# Mutating a minibinder against an *Adineta steineri* HEAT repeat-like protein

The target was the proteasome activator complex subunit 4-like HEAT repeat-like domain-containing protein from *Adineta steineri*.

Target sequence: MIESANLIYNRFINKDFVIQVIQMMILDEKNEFDKTQFTMFKCLFRDFGLAFVNNFLEQLCLLIREKNEEKLEGSHRLAAEIITGMIRGSKYWTLEMLNKLWNNVTSILTECFLNLNVETRQSWHKCLEHSIVSCFFF

Starting minibinder sequence: SDEEKLQEIADLLKEGMEMIKKRNEESDDDDDDDDYEYSPPEAMILLLAKFFKYLLKKISSGSSSSSFKFNISPEQILEMVKFVLELMKNQ

Every structure and every effect on binding described here was computed, not measured in an experiment.

## D35E+E79D

Two acidic binder residues changed length. Asp35, in a loop, had grazed target Lys42, while Glu79, in helix 3, had formed a salt bridge with target Arg11 and rested against Phe12.

Predicted binding was essentially unchanged, and the starting design was kept. Glu35 still grazed Lys42, whereas Asp79 lost the bridge and only brushed Phe12. That particular bridge therefore seemed dispensable, at least while position 79 stayed acidic.

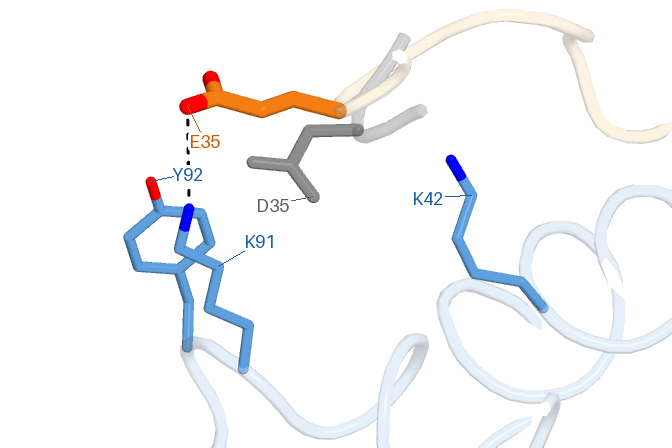
D35E beside target Lys42, Lys91 and Tyr92, with the old side chain in gray, the new one in orange and target residues in blue. Here and below, any dashes link polar atoms that lie close in one sampled model; a bond that most other predictions lack is treated as absent in the text.

## D32G

Binder Asp32, a loop residue in marginal contact with target Lys35, became glycine. The mutation was predicted to be neutral and was not retained. Gly32 made no steady target contact, and binder Asp34 lost its salt bridge to Lys35, suggesting that this acidic stretch contributed little.

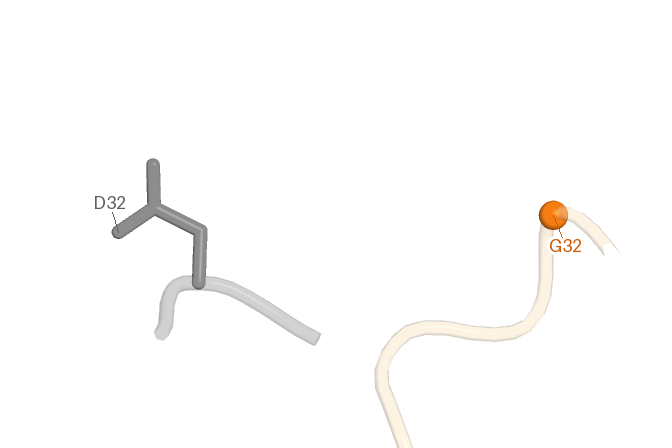
D32G, with the old binder laid onto the new pose and no target residue near enough to draw.

## P41W+F83R

Binder Pro41, in helix 2, had lain against target Ser4 and Ile8. Binder Phe83, in helix 3, had nestled among target Leu7, Ile8, Arg11 and Phe12.

The pair was predicted to be strongly deleterious and was dropped. The binder could not be placed with confidence, so its new contacts were unknown. Tryptophan may have been too bulky, or arginine unsuited to a greasy patch beside the positive Arg11.

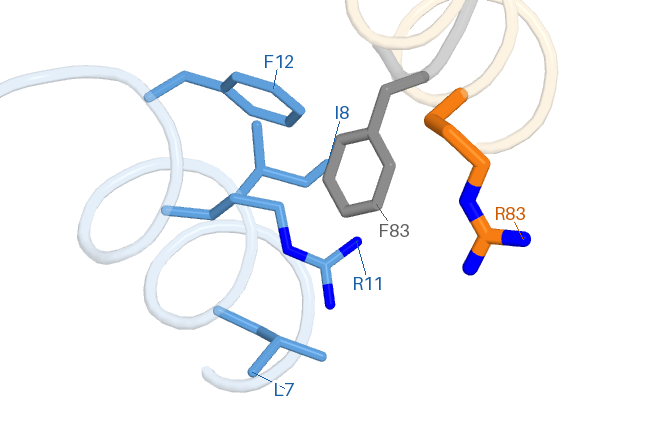
F83R with target Leu7, Ile8, Arg11 and Phe12.

## I72L

Ile72, in a binder loop, had leaned on target Gln20 and was exchanged for its isomer leucine. The modelled interaction stayed about as strong, so isoleucine remained. Leu72 met the same glutamine, which suggested that this contact was insensitive to where the side chain branched.

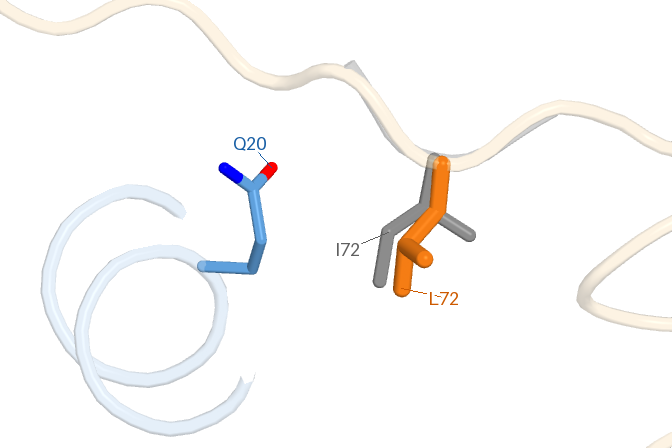
I72L next to target Gln20.

## K57R+L87S

Lys57, in binder helix 2, had just reached target Glu29, and Leu87, in helix 3, had covered target Leu7 and Ile8.

Predicted binding was reduced, and the candidate was set aside. Arg57 skimmed target Leu27 and Glu29, while Ser87 had only a faint contact with target Ser4. Since position 57 kept its charge, the loss of hydrophobic cover at 87 was the likelier cause, although neither mutation was tried alone.

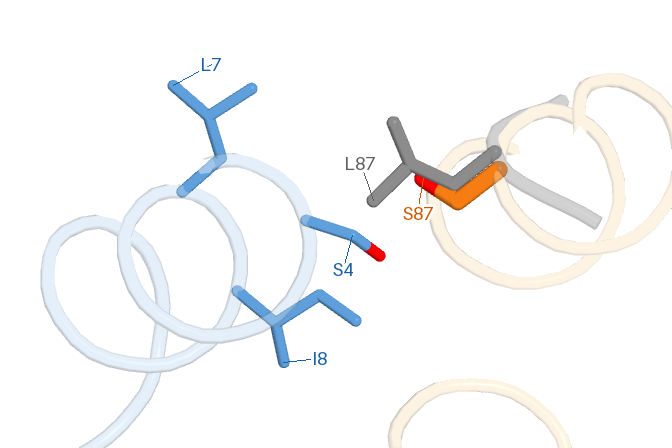
L87S with target Ser4, Leu7 and Ile8.

## E79L

Leucine replaced binder Glu79, the helix 3 partner of target Arg11 and Phe12. The modelled interaction became much weaker, so glutamate stayed.

Leu79 could form no salt bridge and scarcely met Phe12. Other contacts also lapsed, including that of binder Pro41 with target Ile8. Aspartate had lost the bridge without a similar penalty, so what mattered may have been a negative or polar group near Arg11, more than an exact pairing.

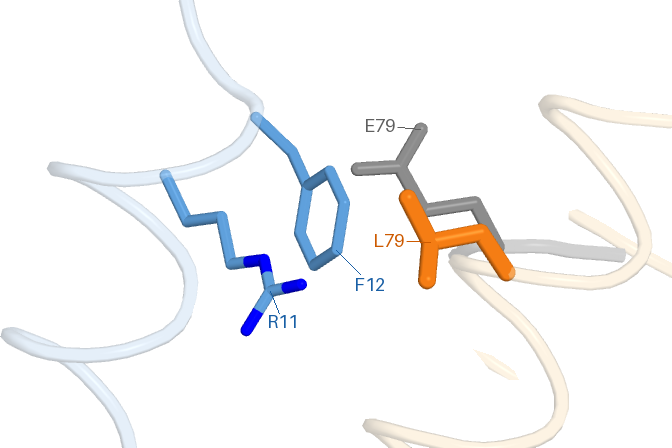
E79L with target Arg11 and Phe12.

## D35E

This candidate lengthened only binder Asp35, the loop residue that grazed target Lys42. Predicted binding was about the same, and the mutation was not carried forward.

Glu35 gained a backbone hydrogen bond to target Arg46 and a salt bridge with target Lys91, while binder Asp34 lost its bridge to target Lys35. The loop appeared to trade polar contacts of similar worth.

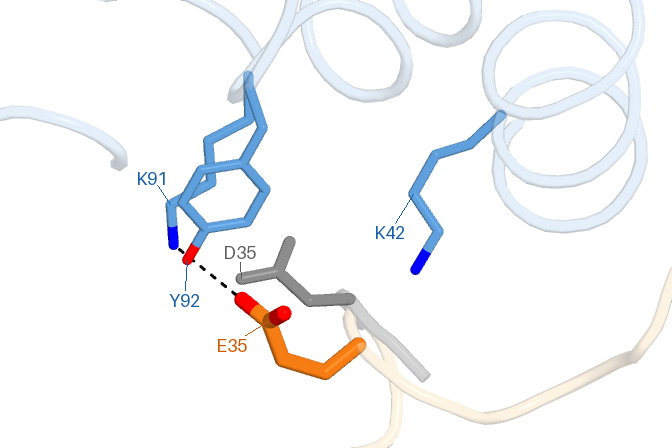
D35E near target Lys42, Lys91 and Tyr92.

## Y36E+P41S

Tyr36, in the same binder loop, had lightly touched target Lys42, and Pro41 had sat against target Ser4 and Ile8. Together the mutations were predicted to be neutral, and neither was kept.

Glu36 found no lasting partner, and Ser41 only brushed Ser4 and Ile8. In this combination, neither the tyrosine ring nor the proline's packing seemed essential.

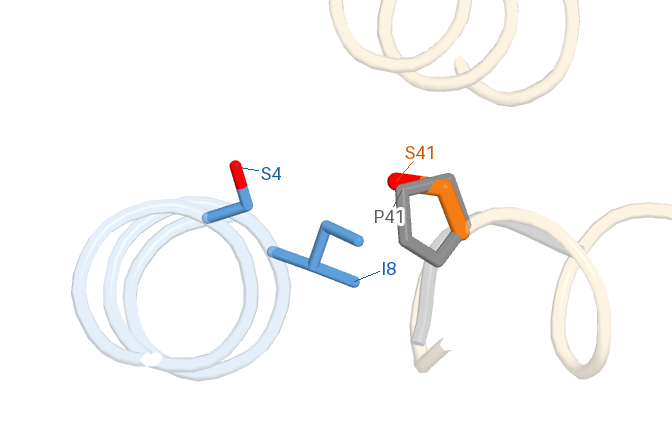
P41S with target Ser4 and Ile8.

## D34N+F83Q

Amide side chains replaced binder Asp34, which had paired with target Lys35, and binder Phe83, whose ring had contacted target Leu7, Ile8, Arg11 and Phe12. Predicted binding was greatly reduced, and the candidate was discarded.

Asn34 barely reached Lys35, Gln83 only skimmed Arg11 and Phe12, and binder Met44 came away from target Leu44 and Phe48. Neutral candidates had also lost the Asp34 bridge, so the missing ring was the more plausible cause.

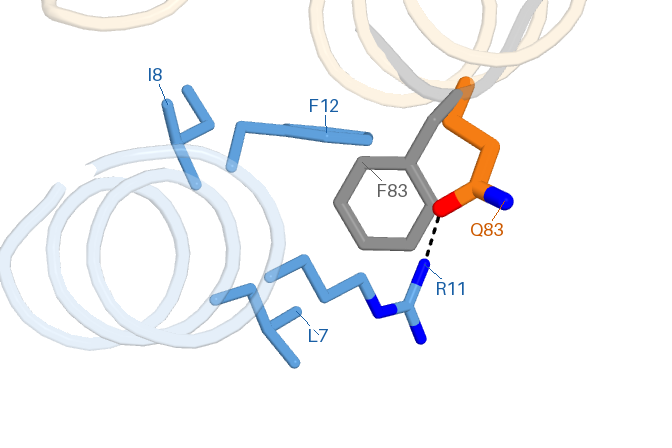
F83Q with target Leu7, Ile8, Arg11 and Phe12.

## F68R+F83L

Two binder phenylalanines were mutated: Phe68, a loop residue lying on target Gln23 and Leu27, and Phe83, on the target patch from Leu7 to Phe12. The modelled interaction got weaker, and both rings were retained.

Arg68 hardly touched Gln23, and Leu83 packed against Phe12 alone. Leucine may have preserved some hydrophobic contact without spanning the patch as a ring could, though Arg68 may have shared in the loss.

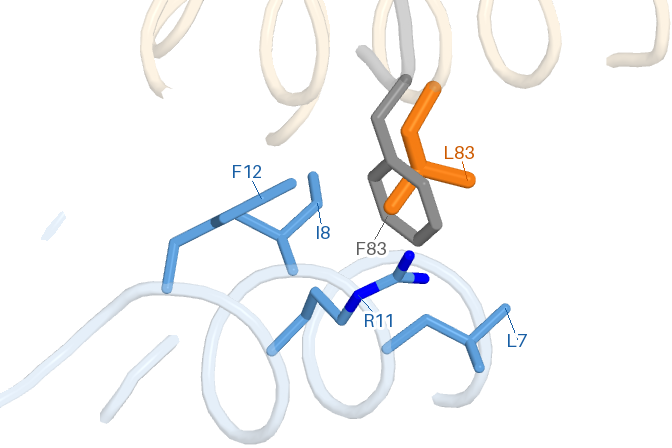
F83L with target Leu7, Ile8, Arg11 and Phe12.

## M44E+L47F

Both mutations lay in binder helix 2. Met44 had contacted target Ile8, Leu44 and Phe48, and Leu47 had contacted target Phe17, Val21 and Met40. The combination was predicted to be highly deleterious and was rejected.

Glu44 hydrogen-bonded to target Tyr9 and lay against Tyr9, Phe12 and Phe48. Phe47 kept the leucine's partners and added target Leu44, but binder Pro40 and Pro41 lost packing. Burying a charge among aromatic rings probably cost more than a hydrogen bond repaid, although crowding by Phe47 could not be excluded.

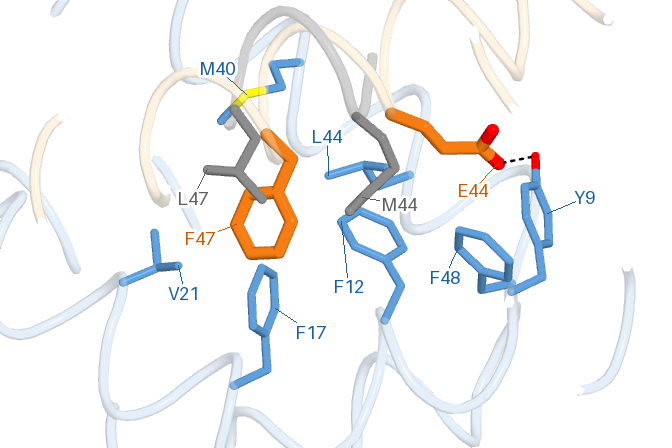
M44E+L47F with target Tyr9, Phe12, Phe17, Val21, Met40, Leu44 and Phe48.

## D35E+M44L

Binder Asp35, at the edge of target Lys42, again became glutamate, and leucine replaced binder Met44 against target Ile8, Leu44 and Phe48. Predicted binding was sharply reduced, leaving the starting sequence as the best design so far.

Glu35 had no stable contact, and the new leucine reached only Ile8. Because D35E alone had been neutral, the loss pointed to M44L. Hydrophobicity was apparently not enough: the branched leucine probably lacked methionine's reach.

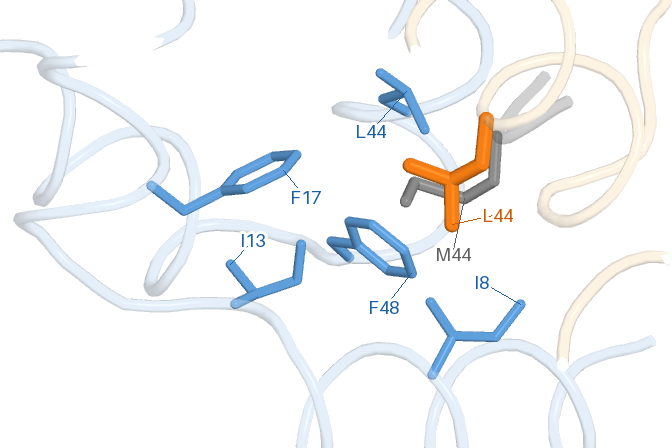
M44L with target Ile8, Ile13, Phe17, Leu44 and Phe48.

## D35N

This mutation removed the charge from binder Asp35, which had made only glancing contact with target Lys42. It was predicted to be neutral and was not adopted.

Asn35 brushed target Lys42 and Arg46. Binder Asp33 took over the bridge to target Lys35, and binder Asp34 switched to target Lys91. With so many acidic neighbours, the loop could probably spare one charge.

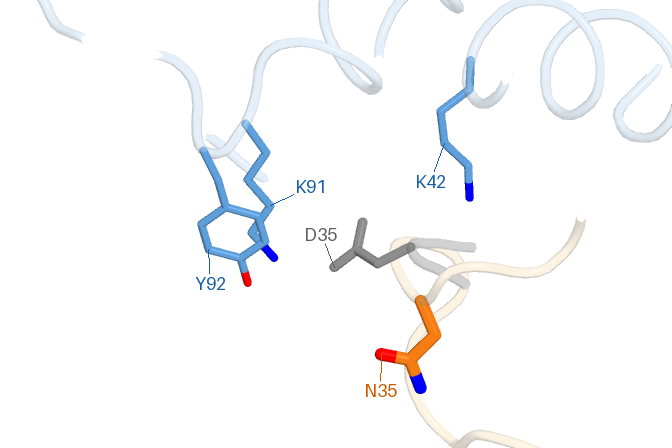
D35N near target Lys42, Lys91 and Tyr92.

## M44F+N71K

Phenylalanine replaced binder Met44, the neighbour of target Ile8, Leu44 and Phe48. Lysine replaced binder Asn71, a loop residue with a backbone hydrogen bond to target Gln20. Predicted binding was improved, and this candidate became the best design so far.

Phe44 contacted target Ile8, Phe12, Ile13 and Phe17, while Lys71 kept the hydrogen bond and also lay along Gln20. Binder Ile72 gained contact with target Phe17, though binder Phe70 left target Met24. A broad ring plausibly filled the hydrophobic hollow more fully, but the two mutations' contributions were not separated.

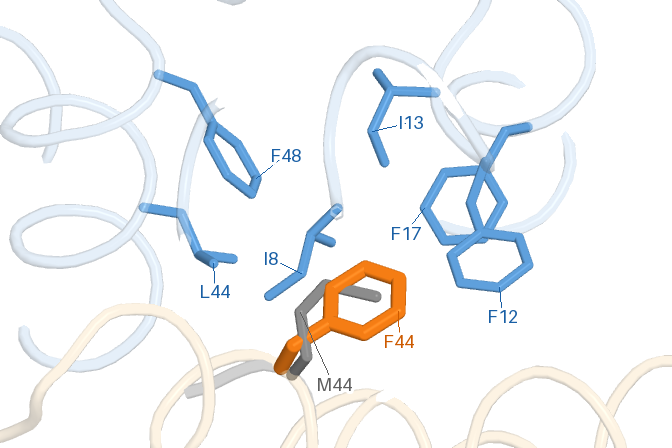
M44F with target Ile8, Phe12, Ile13, Phe17, Leu44 and Phe48.

## P40N

On the M44F+N71K background, asparagine replaced binder Pro40, which had touched target Ala5 and Asp47 from the start of helix 2. The modelled interaction got stronger, and P40N joined the best design so far.

Asn40 kept both partners and added target Phe48. Binder Phe44 now reached target Leu44 and Phe48 as well, and binder Leu87 met target Ser4, although binder Lys71 lost its packing against Gln20. Removing the rigid proline may have let the helix settle more closely.

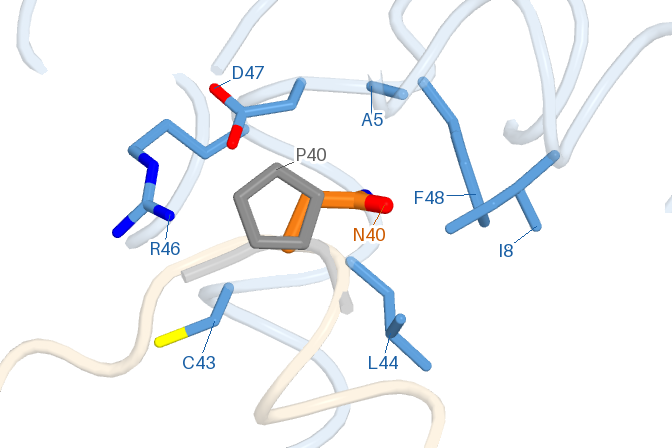
P40N with target Ala5, Ile8, Cys43, Leu44, Arg46, Asp47 and Phe48.

## F68Y+K71R

Two conservative mutations altered a binder loop. Phe68 by now only grazed target Leu27, and Lys71 held its backbone hydrogen bond to target Gln20. Predicted binding was effectively unchanged, so neither was carried forward.

Tyr68 lightly touched Gln23 and Lys71 of the target. Binder Arg71 kept the hydrogen bond and added a salt bridge with target Asp16. Water competes well for charged groups, which may explain why the added bridge brought no clear gain.

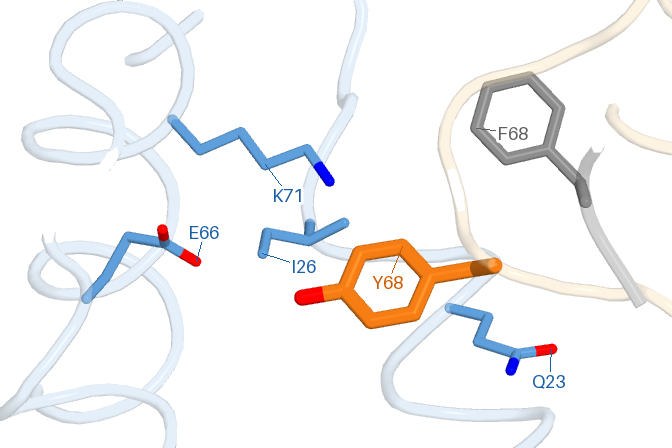
F68Y with target Gln23, Ile26, Glu66 and Lys71, the old binder laid onto the new pose.

## F44D+I72N

Polar residues replaced binder Phe44, surrounded by target Ile8, Phe12, Ile13, Phe17, Leu44 and Phe48, and binder Ile72, which rested on target Phe17 and Gln20. This candidate was predicted to be severely deleterious and was dropped.

No reliable bound arrangement emerged, so contacts could not explain the result. A carboxylate in the hydrophobic hollow was a likely cause, as suspected for M44E, and losing isoleucine may have added to it.

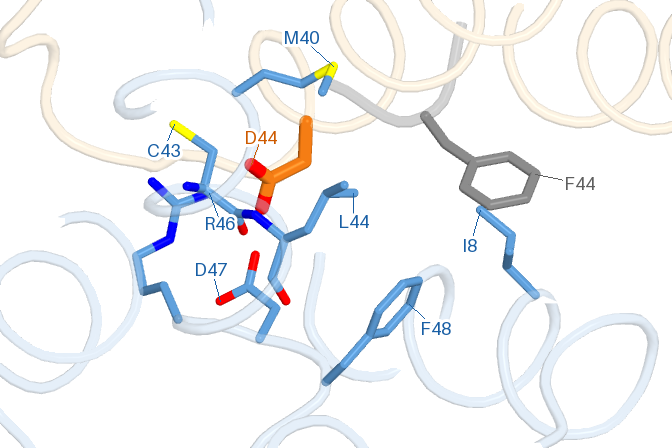
F44D laid onto the earlier design's pose, with target Ile8, Met40, Cys43, Leu44, Arg46, Asp47 and Phe48.

## D32G+F44I

Binder Asp32 had no steady partner, whereas binder Phe44 spanned the target hollow from Ile8 and Phe12 across to Leu44 and Phe48. With both mutated, the modelled interaction became far weaker, and the best design so far stood.

Gly32 remained unengaged, and Ile44 merely skimmed target Ala5, Leu44 and Phe48. Binder Pro41, Met80 and Phe83 also lost contacts. D32G had been neutral in the starting design, so the short, branched isoleucine was probably responsible, leaving the hollow underfilled.

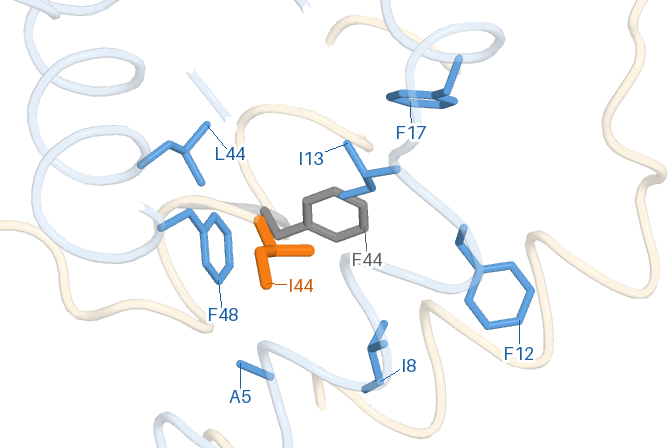
F44I with target Ala5, Ile8, Phe12, Ile13, Phe17, Leu44 and Phe48.

## The final design: P40N+M44F+N71K

The best design overall carried P40N+M44F+N71K. Its predicted binding was improved over the start, and its interface was modelled with confidence.

Final sequence: SDEEKLQEIADLLKEGMEMIKKRNEESDDDDDDDDYEYSNPEAFILLLAKFFKYLLKKISSGSSSSSFKFKISPEQILEMVKFVLELMKNQ

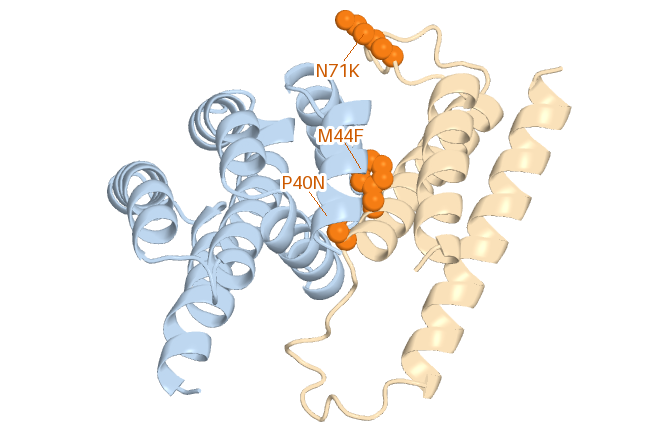
The whole final complex, with the target in pale blue, the binder in pale orange and the side chains of P40N+M44F+N71K as orange spheres.

## What the predictions favored for this target

The predictions favored a well-filled hydrophobic interface carried by binder helices 2 and 3. Position 44 suited a large nonpolar side chain with reach: methionine served, and phenylalanine featured in both improved designs. Candidates with leucine, isoleucine or an acid there fared much worse. Nearby, asparagine was preferred to proline at 40, at least alongside Phe44. Binder Leu47, Phe51 and Tyr54 extended the packing over target Phe17, Val21 and Met24, but their individual worth was not tested.

On helix 3, the models favored an aromatic ring at 83 and a hydrophobic residue at 87, covering target Leu7 and Ile8, though both inferences came from paired mutations. Position 79 did best with an acidic side chain near target Arg11.

Mutations in the binder's acidic loop and conservative swaps in its 68–72 loop seemed to matter little, even when they added salt bridges. The predictions argued mainly against burying charge in the hydrophobic surface, shrinking the side chains at 44, 83 and 87, and making position 79 nonpolar.